# Designing a minibinder for a VOC domain-containing protein

Target sequence: MEKLIHSILAVFPTPNIEETAKYYNEVMGFRMVKYLDVKEPHICLYRDRVEIILTKANSEKIYTNRELYGYGEDSYFITDNQEALQNEFISKGAKIVRPLHITDYNNLEFVLEDIDGRWIAFGMKQK

Starting binder: MTVELVFRSLEALERFFEELEPELAAALKEIIARSKNAVLEVTGDSATLRFEPLESEYERFWRVSRAILERDRQ

This is the structural model for those sequences.
Amino acid sequence: MEKLIHSILAVFPTPNIEETAKYYNEVMGFRMVKYLDVKEPHICLYRDRVEIILTKANSEKIYTNRELYGYGEDSYFITDNQEALQNEFISKGAKIVRPLHITDYNNLEFVLEDIDGRWIAFGMKQK
Amino acid sequence: MTVELVFRSLEALERFFEELEPELAAALKEIIARSKNAVLEVTGDSATLRFEPLESEYERFWRVSRAILERDRQ
Repeated sequence: MEKLIHSILAVFPTPNIEETAKYYNEVMGFRMVKYLDVKEPHICLYRDRVEIILTKANSEKIYTNRELYGYGEDSYFITDNQEALQNEFISKGAKIVRPLHITDYNNLEFVLEDIDGRWIAFGMKQK
Repeated sequence: MTVELVFRSLEALERFFEELEPELAAALKEIIARSKNAVLEVTGDSATLRFEPLESEYERFWRVSRAILERDRQ
């Protein structure tokens, strides 16, 4: 069967693409590729199977799902290595806003807050 | 378009190229070698490879970049 949609990536607006990229590199271990001197400069972040595109926001403040809608994380990363990742991120100074726990819908996950205030969950449904 | 590949160190940059499949590594190196204003800047805390791909090679560069990403997803 032919696949017509191959993957998805996140597009994260930020007040400062270089500052946010540095945080993702140093705290969460993403490598980066910067695309400069173009109409819309941006930085791509890569780790494992994940790609994030950082774009320049028109605002100094990033409004999150919690702020605008009263509910939700801003992104959810799928991993079955939650404890190891949480330990790595803590060792690098991450702000863990919800430590590793099992949710009412049976996910094992933790939530961190990035430099721009986004809540990012890392988890997976338990068997 | 100016591209910067940013690594934690020169060693990390070298490992990145060593761990690529030979065809992808060769293609990326050729694109960089044919580019304008290629510079490697090494500081105590990073290595940055900066270059301007030829416009005629933008599509090739994007294809190589996507292939590298898809290999990482395997």

All structures and effects described here come from a predictive model and may not match real binding.

## The binder's first strand and third helix

Round 1 changed the binder's valine 3 to phenylalanine, glutamate 4 to arginine and serine 65 to aspartate. Val3 had rested against the target's Tyr35, and Ser65 had no stable contact. Glu4 had paired its backbone with the target's Lys34, formed a salt bridge to it and touched Leu36. The variant scored below the starting design, and the model could not place it reliably. An arginine facing a lysine turns attraction into repulsion, a plausible cause, though any of the mutations could have contributed.

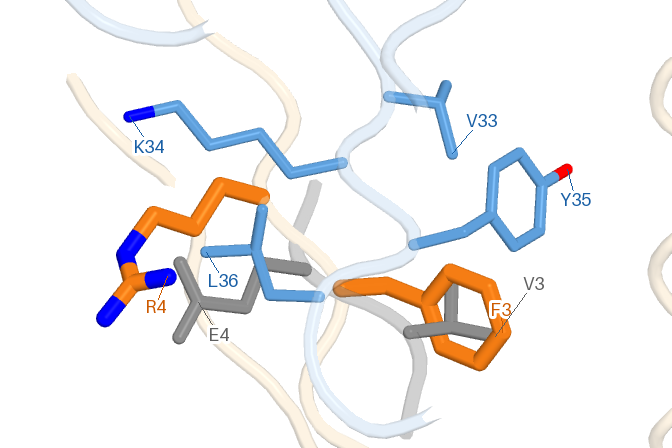
Glutamate 4 to arginine and valine 3 to phenylalanine near the target's Val33, Lys34, Tyr35 and Leu36, with old side chains gray, new ones orange and target residues blue. Dashes in these pictures mark polar contacts in a single prediction; the text goes by what most predictions agree on, which may be fewer bonds.

In round 2, the binder's leucine 5 went to tyrosine and aspartate 72 to glutamate. Leu5 had lain against the target's Val33, while Asp72 had a salt bridge to the target's Arg31. The predicted effect was negative, and the binding mode became uncertain. Glutamate preserves the charge, so tyrosine's bulk in a small nonpolar contact may be the likelier problem.

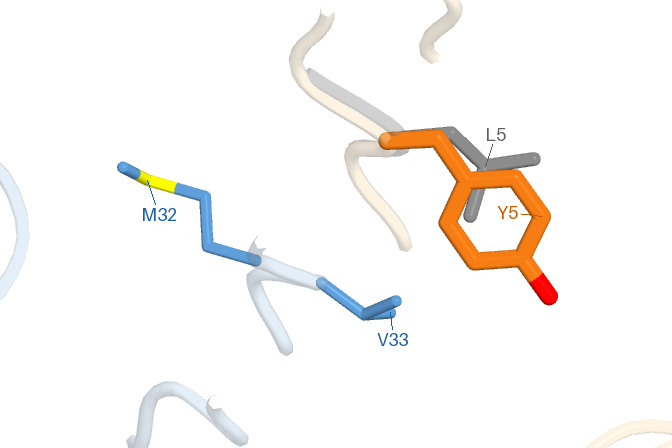
Leucine 5 to tyrosine beside the target's Met32 and Val33, with the variant laid onto the earlier pose.

Round 3 took the binder's leucine 69, which touched the target's Tyr46 from the third helix, to glutamate. The modelled interaction was about as strong as before. The binder adopted a different pose in which Glu69 had no lasting partner, so the result said little about how a charge would fare at the original site.

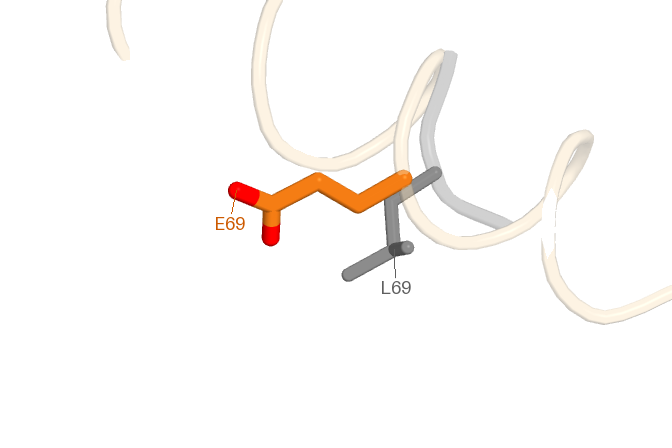
Leucine 69 to glutamate, with the old binder laid onto the new pose and no target residue near enough to draw.

Round 4 changed arginine 8 to lysine in the loop after the binder's first strand, where Arg8 had hydrogen-bonded to the backbone of the target's Asn25. The variant scored about level with the starting design. The pose shifted, Lys8 found no stable contact, and the binder's Arg73 lost its backbone hydrogen bond to the target's Arg49. The contacts do not explain why these losses cost so little.

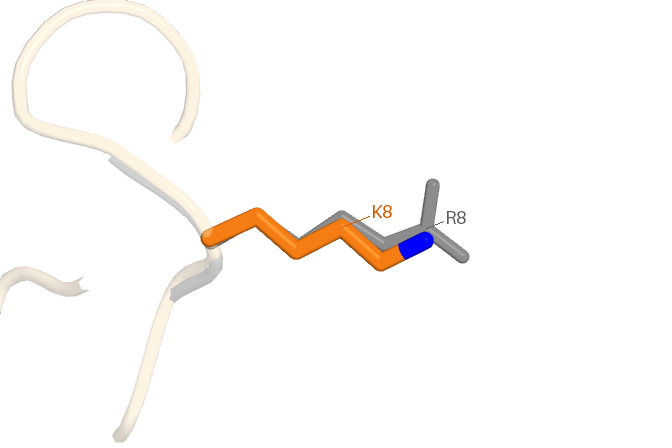
Arginine 8 to lysine, with the old binder laid onto the new pose and no target residue within drawing range.

Round 5 combined threonine 2 to valine, arginine 66 to methionine and arginine 73 to aspartate. On the target, Thr2 had paired with the Leu36 backbone and hydrogen-bonded to Asp37, Arg66 had a salt bridge to Glu51, and Arg73 had engaged Ser7 and Arg49. By the model, binding was about as likely as before. However, the pose was different and none of the new residues held a contact, so the original interactions were not shown to be dispensable. The starting design remained the current lead.

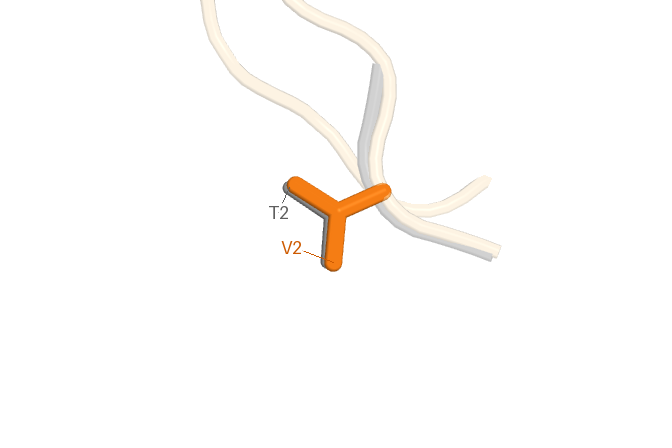
Threonine 2 to valine, with the old binder laid onto the new pose and no target residue close enough to show.

In round 6, the binder's valine 6 became isoleucine and phenylalanine 16 became aspartate. Val6 had paired its backbone with the target's Met32 and touched Lys34, and Phe16, on the first helix, had leaned on the target's Arg31. The modelled interaction got weaker, with no dependable pose. Although aspartate might seem to suit an arginine, it removes a broad ring that may support both the contact and the binder's fold. Isoleucine's share in the loss is unknown.

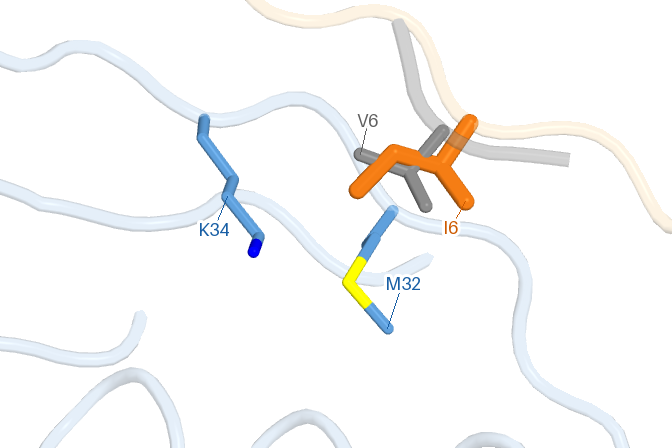
Valine 6 to isoleucine next to the target's Met32 and Lys34.

Round 7 changed methionine 1 to tyrosine, glutamate 4 to phenylalanine and valine 6 to alanine. The binder's Met1 had touched the target's Tyr35 and Val38, while Glu4 and Val6 had paired with the target's strand at Lys34 and Met32. This variant was less likely to bind, by the model, which found no convincing placement. Backbone pairing probably needs support from side chains, and these mutations removed both a complementary charge and some nonpolar surface.

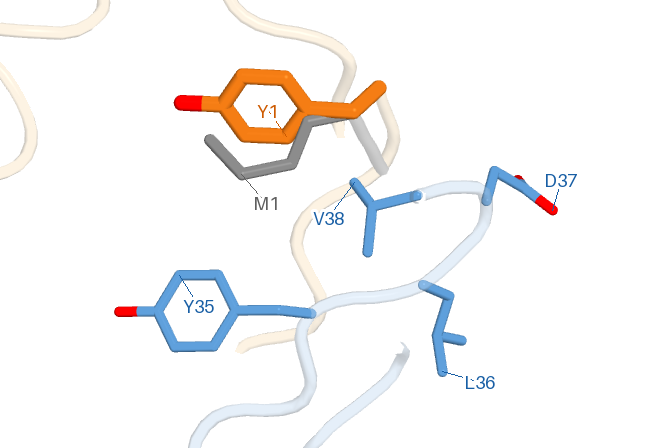
Methionine 1 to tyrosine near the target's Tyr35, Leu36, Asp37 and Val38, with the variant laid onto the earlier pose.

## Around the target's Arg31 and Tyr46

Round 8 changed the binder's serine 65 to tyrosine, leucine 69 to glutamate and glutamine 74 to tyrosine. Ser65 had been without a partner, Leu69 had touched the target's Tyr46, and Gln74 had only grazed the target's Arg49. The variant scored above the starting design and became the current lead, with all three mutations carried forward.

Tyr65 hydrogen-bonded to the target's Arg31 and lay against Val33 and Tyr46. Glu69 formed a salt bridge to the same arginine while still touching Tyr46, and Tyr74 remained peripheral. Since Glu69 alone had made no difference in round 3, one reading is that Tyr65 filled a gap and steadied a pose in which the glutamate could reach Arg31.

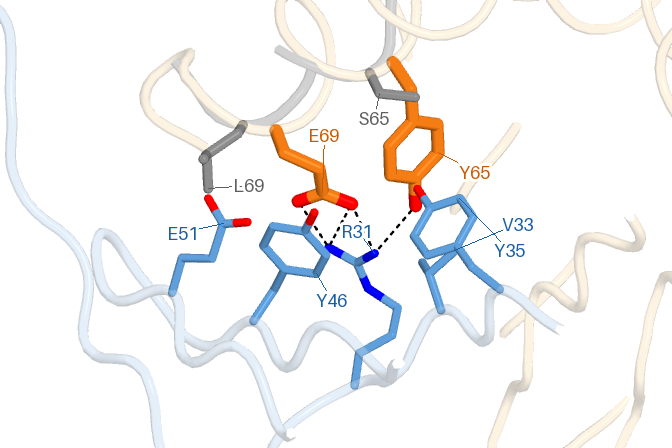
Leucine 69 to glutamate and serine 65 to tyrosine among the target's Arg31, Val33, Tyr35, Tyr46 and Glu51.

Round 9 took the binder's phenylalanine 7, which rested on the target's Arg31, to tyrosine. The predicted effect was neutral, and the mutation was not kept. Tyr7 had no consistent contact with the target, suggesting that the hydroxyl offered nothing useful and that this contact mattered only modestly.

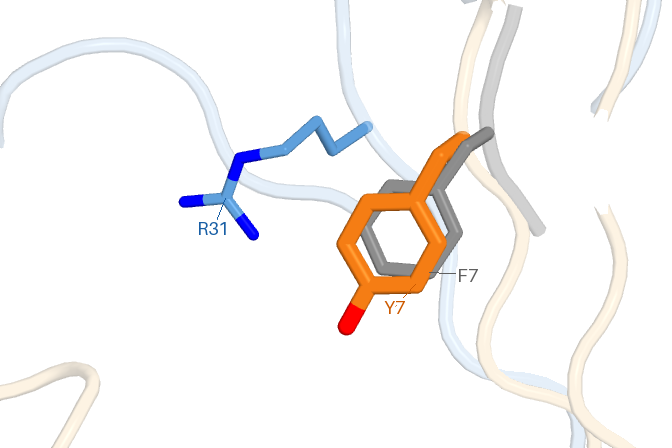
Phenylalanine 7 to tyrosine beside the target's Arg31.

Round 10 changed the binder's tyrosine 65 to leucine and aspartate 72 to arginine. Tyr65 had linked the target's Arg31, Val33 and Tyr46, whereas Asp72 by now only brushed Arg49. The modelled interaction weakened. Leu65 made glancing contact with the target's Val33 and Tyr35, and Arg72 with its Asp48. Leucine lacks tyrosine's reach and hydroxyl, which may account for the loss, though a new positive charge near the target's arginines could also have hurt.

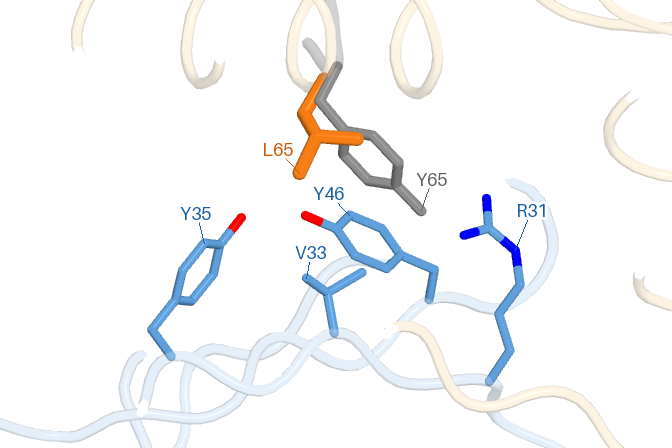
Tyrosine 65 to leucine near the target's Arg31, Val33, Tyr35 and Tyr46.

In round 11, the mutations were methionine 1 to asparagine, aspartate 45 to asparagine and glutamate 69 to alanine. On the target, Met1 had touched Val38, Asp45 had sat near the like charge of Glu26, and Glu69 had engaged Arg31 and Tyr46. The variant scored far below the current lead and had no reliable pose. Any relief of repulsion was apparently outweighed by losing the salt bridge, the methionine contact or both.

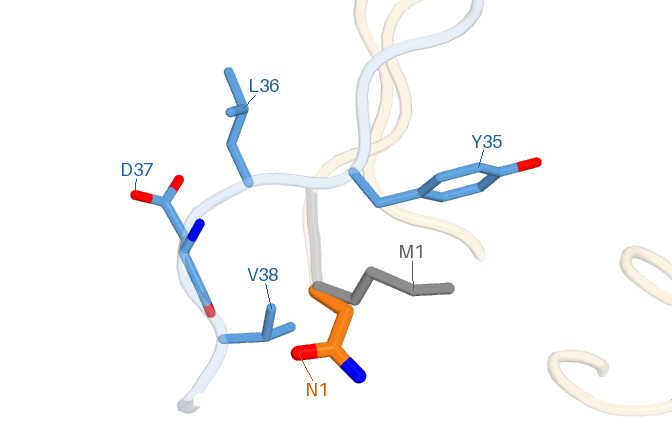
Methionine 1 to asparagine near the target's Tyr35, Leu36, Asp37 and Val38, with the variant laid onto the earlier pose.

Round 12 brought together glutamate 4 to tyrosine, phenylalanine 7 to tyrosine and glutamate 69 to glutamine. The binder's Glu4 and Glu69 had salt bridges to the target's Lys34 and Arg31 respectively, and Phe7 had also touched Arg31. Binding became much less likely, by the model, and the placement was uncertain. Tyr7 alone had been tolerated, which points toward the loss of one or both negative charges.

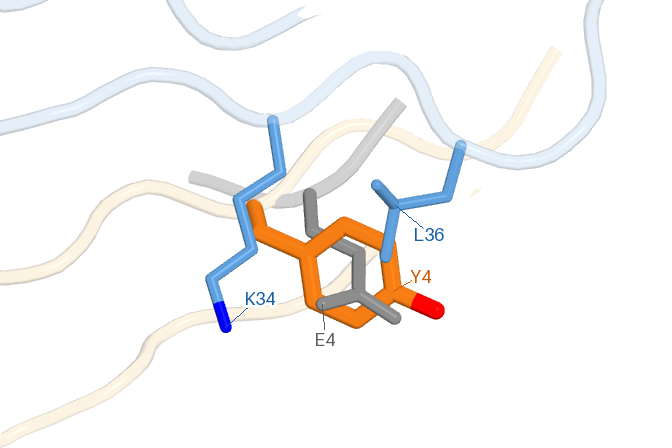
Glutamate 4 to tyrosine beside the target's Lys34 and Leu36.

## The target's Tyr35 and Asn25

Round 13 changed glutamate 41 to lysine on the binder's second strand and phenylalanine 61 to tyrosine on its third helix. Glu41 had no stable target contact, and Phe61 had lain against the target's Tyr35. The predicted effect was strongly positive, and both mutations entered the current lead. Tyr61 kept the ring contact and added a hydrogen bond to Tyr35, while Lys41 stayed out of the interface. The new bond is the most visible explanation, but an indirect effect of the charge reversal cannot be excluded.

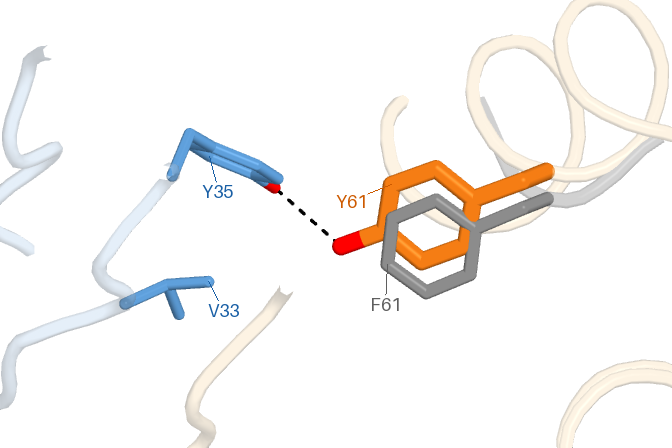
Phenylalanine 61 to tyrosine near the target's Val33 and Tyr35.

Round 14 returned to arginine 8 to lysine, now in a binder whose Arg8 had no lasting target contact. The modelled interaction got stronger, and Lys8 was carried forward. It hydrogen-bonded to the backbone of the target's Asn25, and the binder's Asp72 and Arg73 gained backbone hydrogen bonds to the target's Arg49. This mutation had been neutral in round 4, so its value seemingly depended on how the rest of the binder was seated.

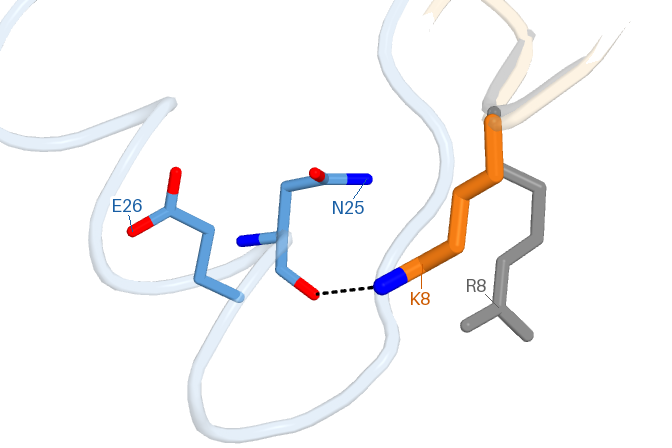
Arginine 8 to lysine beside the target's Asn25 and Glu26.

## Along the target's strand from Arg31 to Tyr35

Round 15 changed the binder's tyrosine 65 to leucine and glutamate 69 to leucine. Both old residues had bonded to the target's Arg31 and touched Tyr46. The variant scored far below the current lead. Leu69 still reached Tyr46, but Leu65 only skimmed it and Tyr35. The binder's Phe7 and Phe16 also lost Arg31, and Lys8 lost Asn25. The polar pair may therefore have held Arg31 where the phenylalanines could meet it.

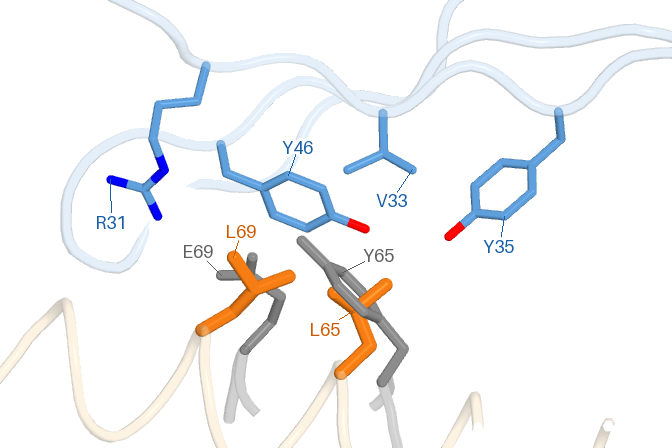
Tyrosine 65 to leucine and glutamate 69 to leucine near the target's Arg31, Val33, Tyr35 and Tyr46.

In round 16, the binder's phenylalanine 7 went to tyrosine and arginine 66 to leucine. Phe7 had touched the target's Arg31, and Arg66 had a salt bridge to the target's Glu51. The modelled interaction became much weaker. Tyr7 stayed against Arg31, but the binder's Phe16 lost it and Leu66 had no partner. The missing salt bridge is the likelier cause in this pose, although Tyr7 had been tested alone only in an earlier lead.

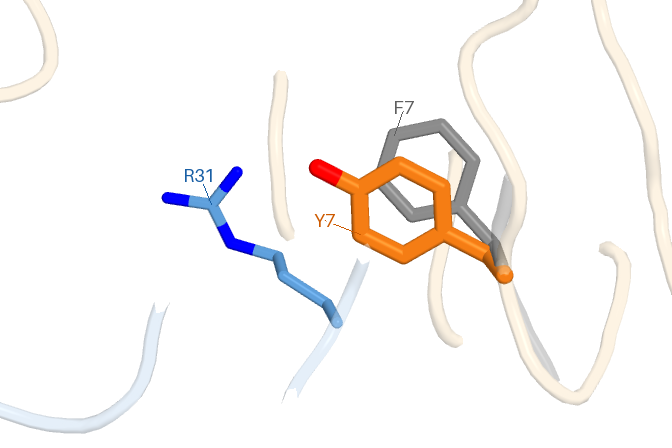
Phenylalanine 7 to tyrosine next to the target's Arg31.

Round 17 changed the binder's glutamate 4 to aspartate and tyrosine 65 to threonine. On the target, Glu4 had engaged Lys34 and Leu36, and Tyr65 had spanned Arg31, Val33 and Tyr46. The predicted effect was strongly negative. Asp4 kept the backbone pairing but lost the salt bridge and the Leu36 contact, Thr65 had no steady partner, and the binder's Thr2 came away from Leu36 and Asp37. Each replacement preserved a functional group on a shorter side chain, suggesting that reach mattered as well as chemistry.

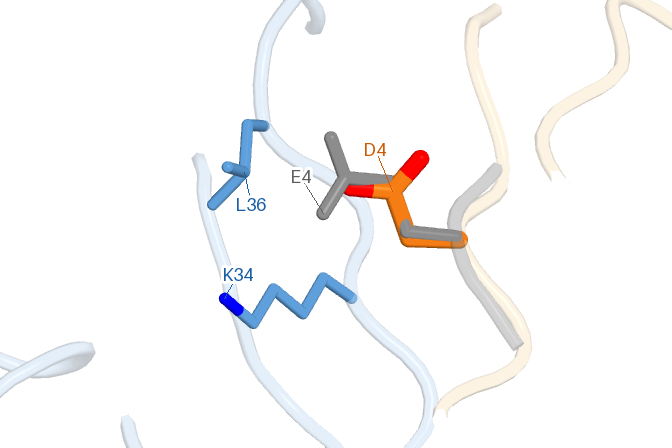
Glutamate 4 to aspartate beside the target's Lys34 and Leu36.

Round 18 took the binder's lysine 8 to arginine and glutamate 69 to leucine. Lys8 had bonded to the target's Asn25, and Glu69 had engaged its Arg31 and Tyr46. The variant was far less likely to bind, by the model. Arg8 merely brushed the target's Asn25 and Gly29, and Leu69 retained only Tyr46. The binder's Phe7 and Phe16 again lost Arg31, and Asp72 lost its bond to Arg49. Undoing round 14 probably explained part of the drop, and the resemblance to round 15 also implicated the lost glutamate.

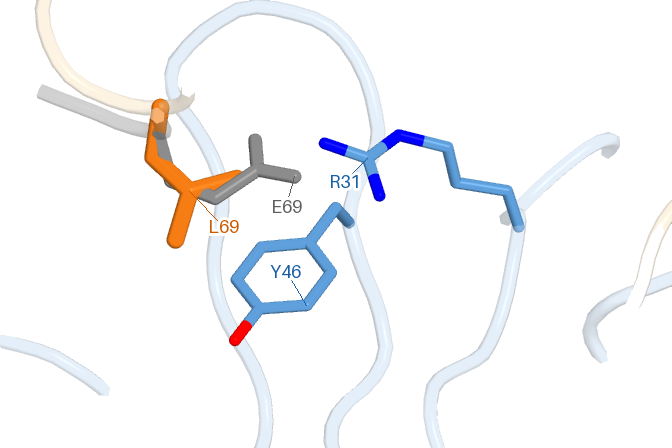
Glutamate 69 to leucine near the target's Arg31 and Tyr46.

Round 19 changed only the binder's phenylalanine 16, which lay against the target's Arg31, to leucine. It scored far below the current lead, and the model could no longer settle on a pose. Hydrophobicity alone was apparently insufficient. The flat ring may suit arginine's planar end, brace the binder's core, or do both.

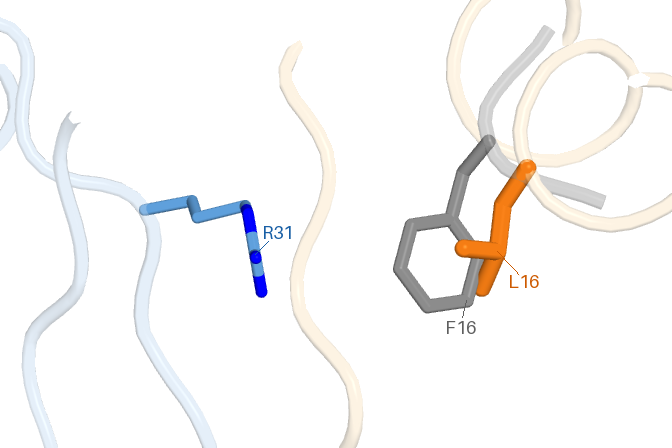
Phenylalanine 16 to leucine beside the target's Arg31.

## The complex as a whole

The best design came from round 14 and carried Lys8, Lys41, Tyr61, Tyr65, Glu69 and Tyr74. It scored far above the starting design, with a confidently predicted interface.

Final binder: MTVELVFKSLEALERFFEELEPELAAALKEIIARSKNAVLKVTGDSATLRFEPLESEYERYWRVYRAIEERDRY

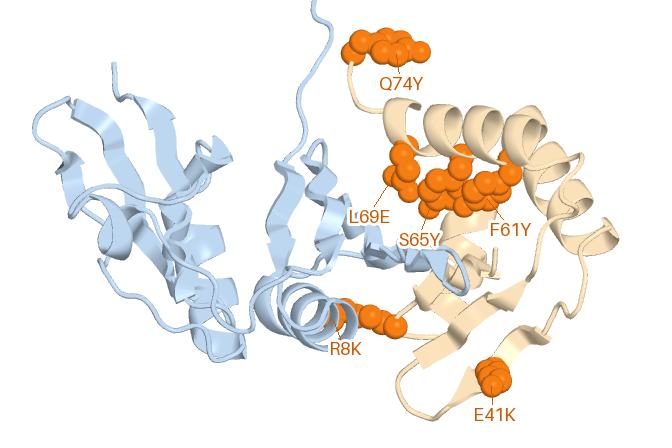
The final complex, with the target pale blue, the binder pale orange and side chains that differ from the start as orange spheres.

The predictions favor a binder whose first strand pairs with the target's Met32, Lys34 and Leu36. The binder's Glu4 supplies the charge and length to meet Lys34, with nonpolar Met1, Val3, Leu5 and Val6 alongside. Around the target's Arg31, the model prefers Phe16's ring, Tyr65's ring and hydroxyl, and Glu69's negative charge. The binder's Tyr61 suits the target's Tyr35, Arg66 complements Glu51, and Lys8 reaches the Asn25 backbone once the other contacts are in place.

The predictions argue against leucine at binder position 16, shorter side chains at 4 or 65, removing the charges at 66 or 69 in this pose, and adding bulk along the paired strand. Only the first of these was shown by a single mutation, so the others remain inferences from combined changes.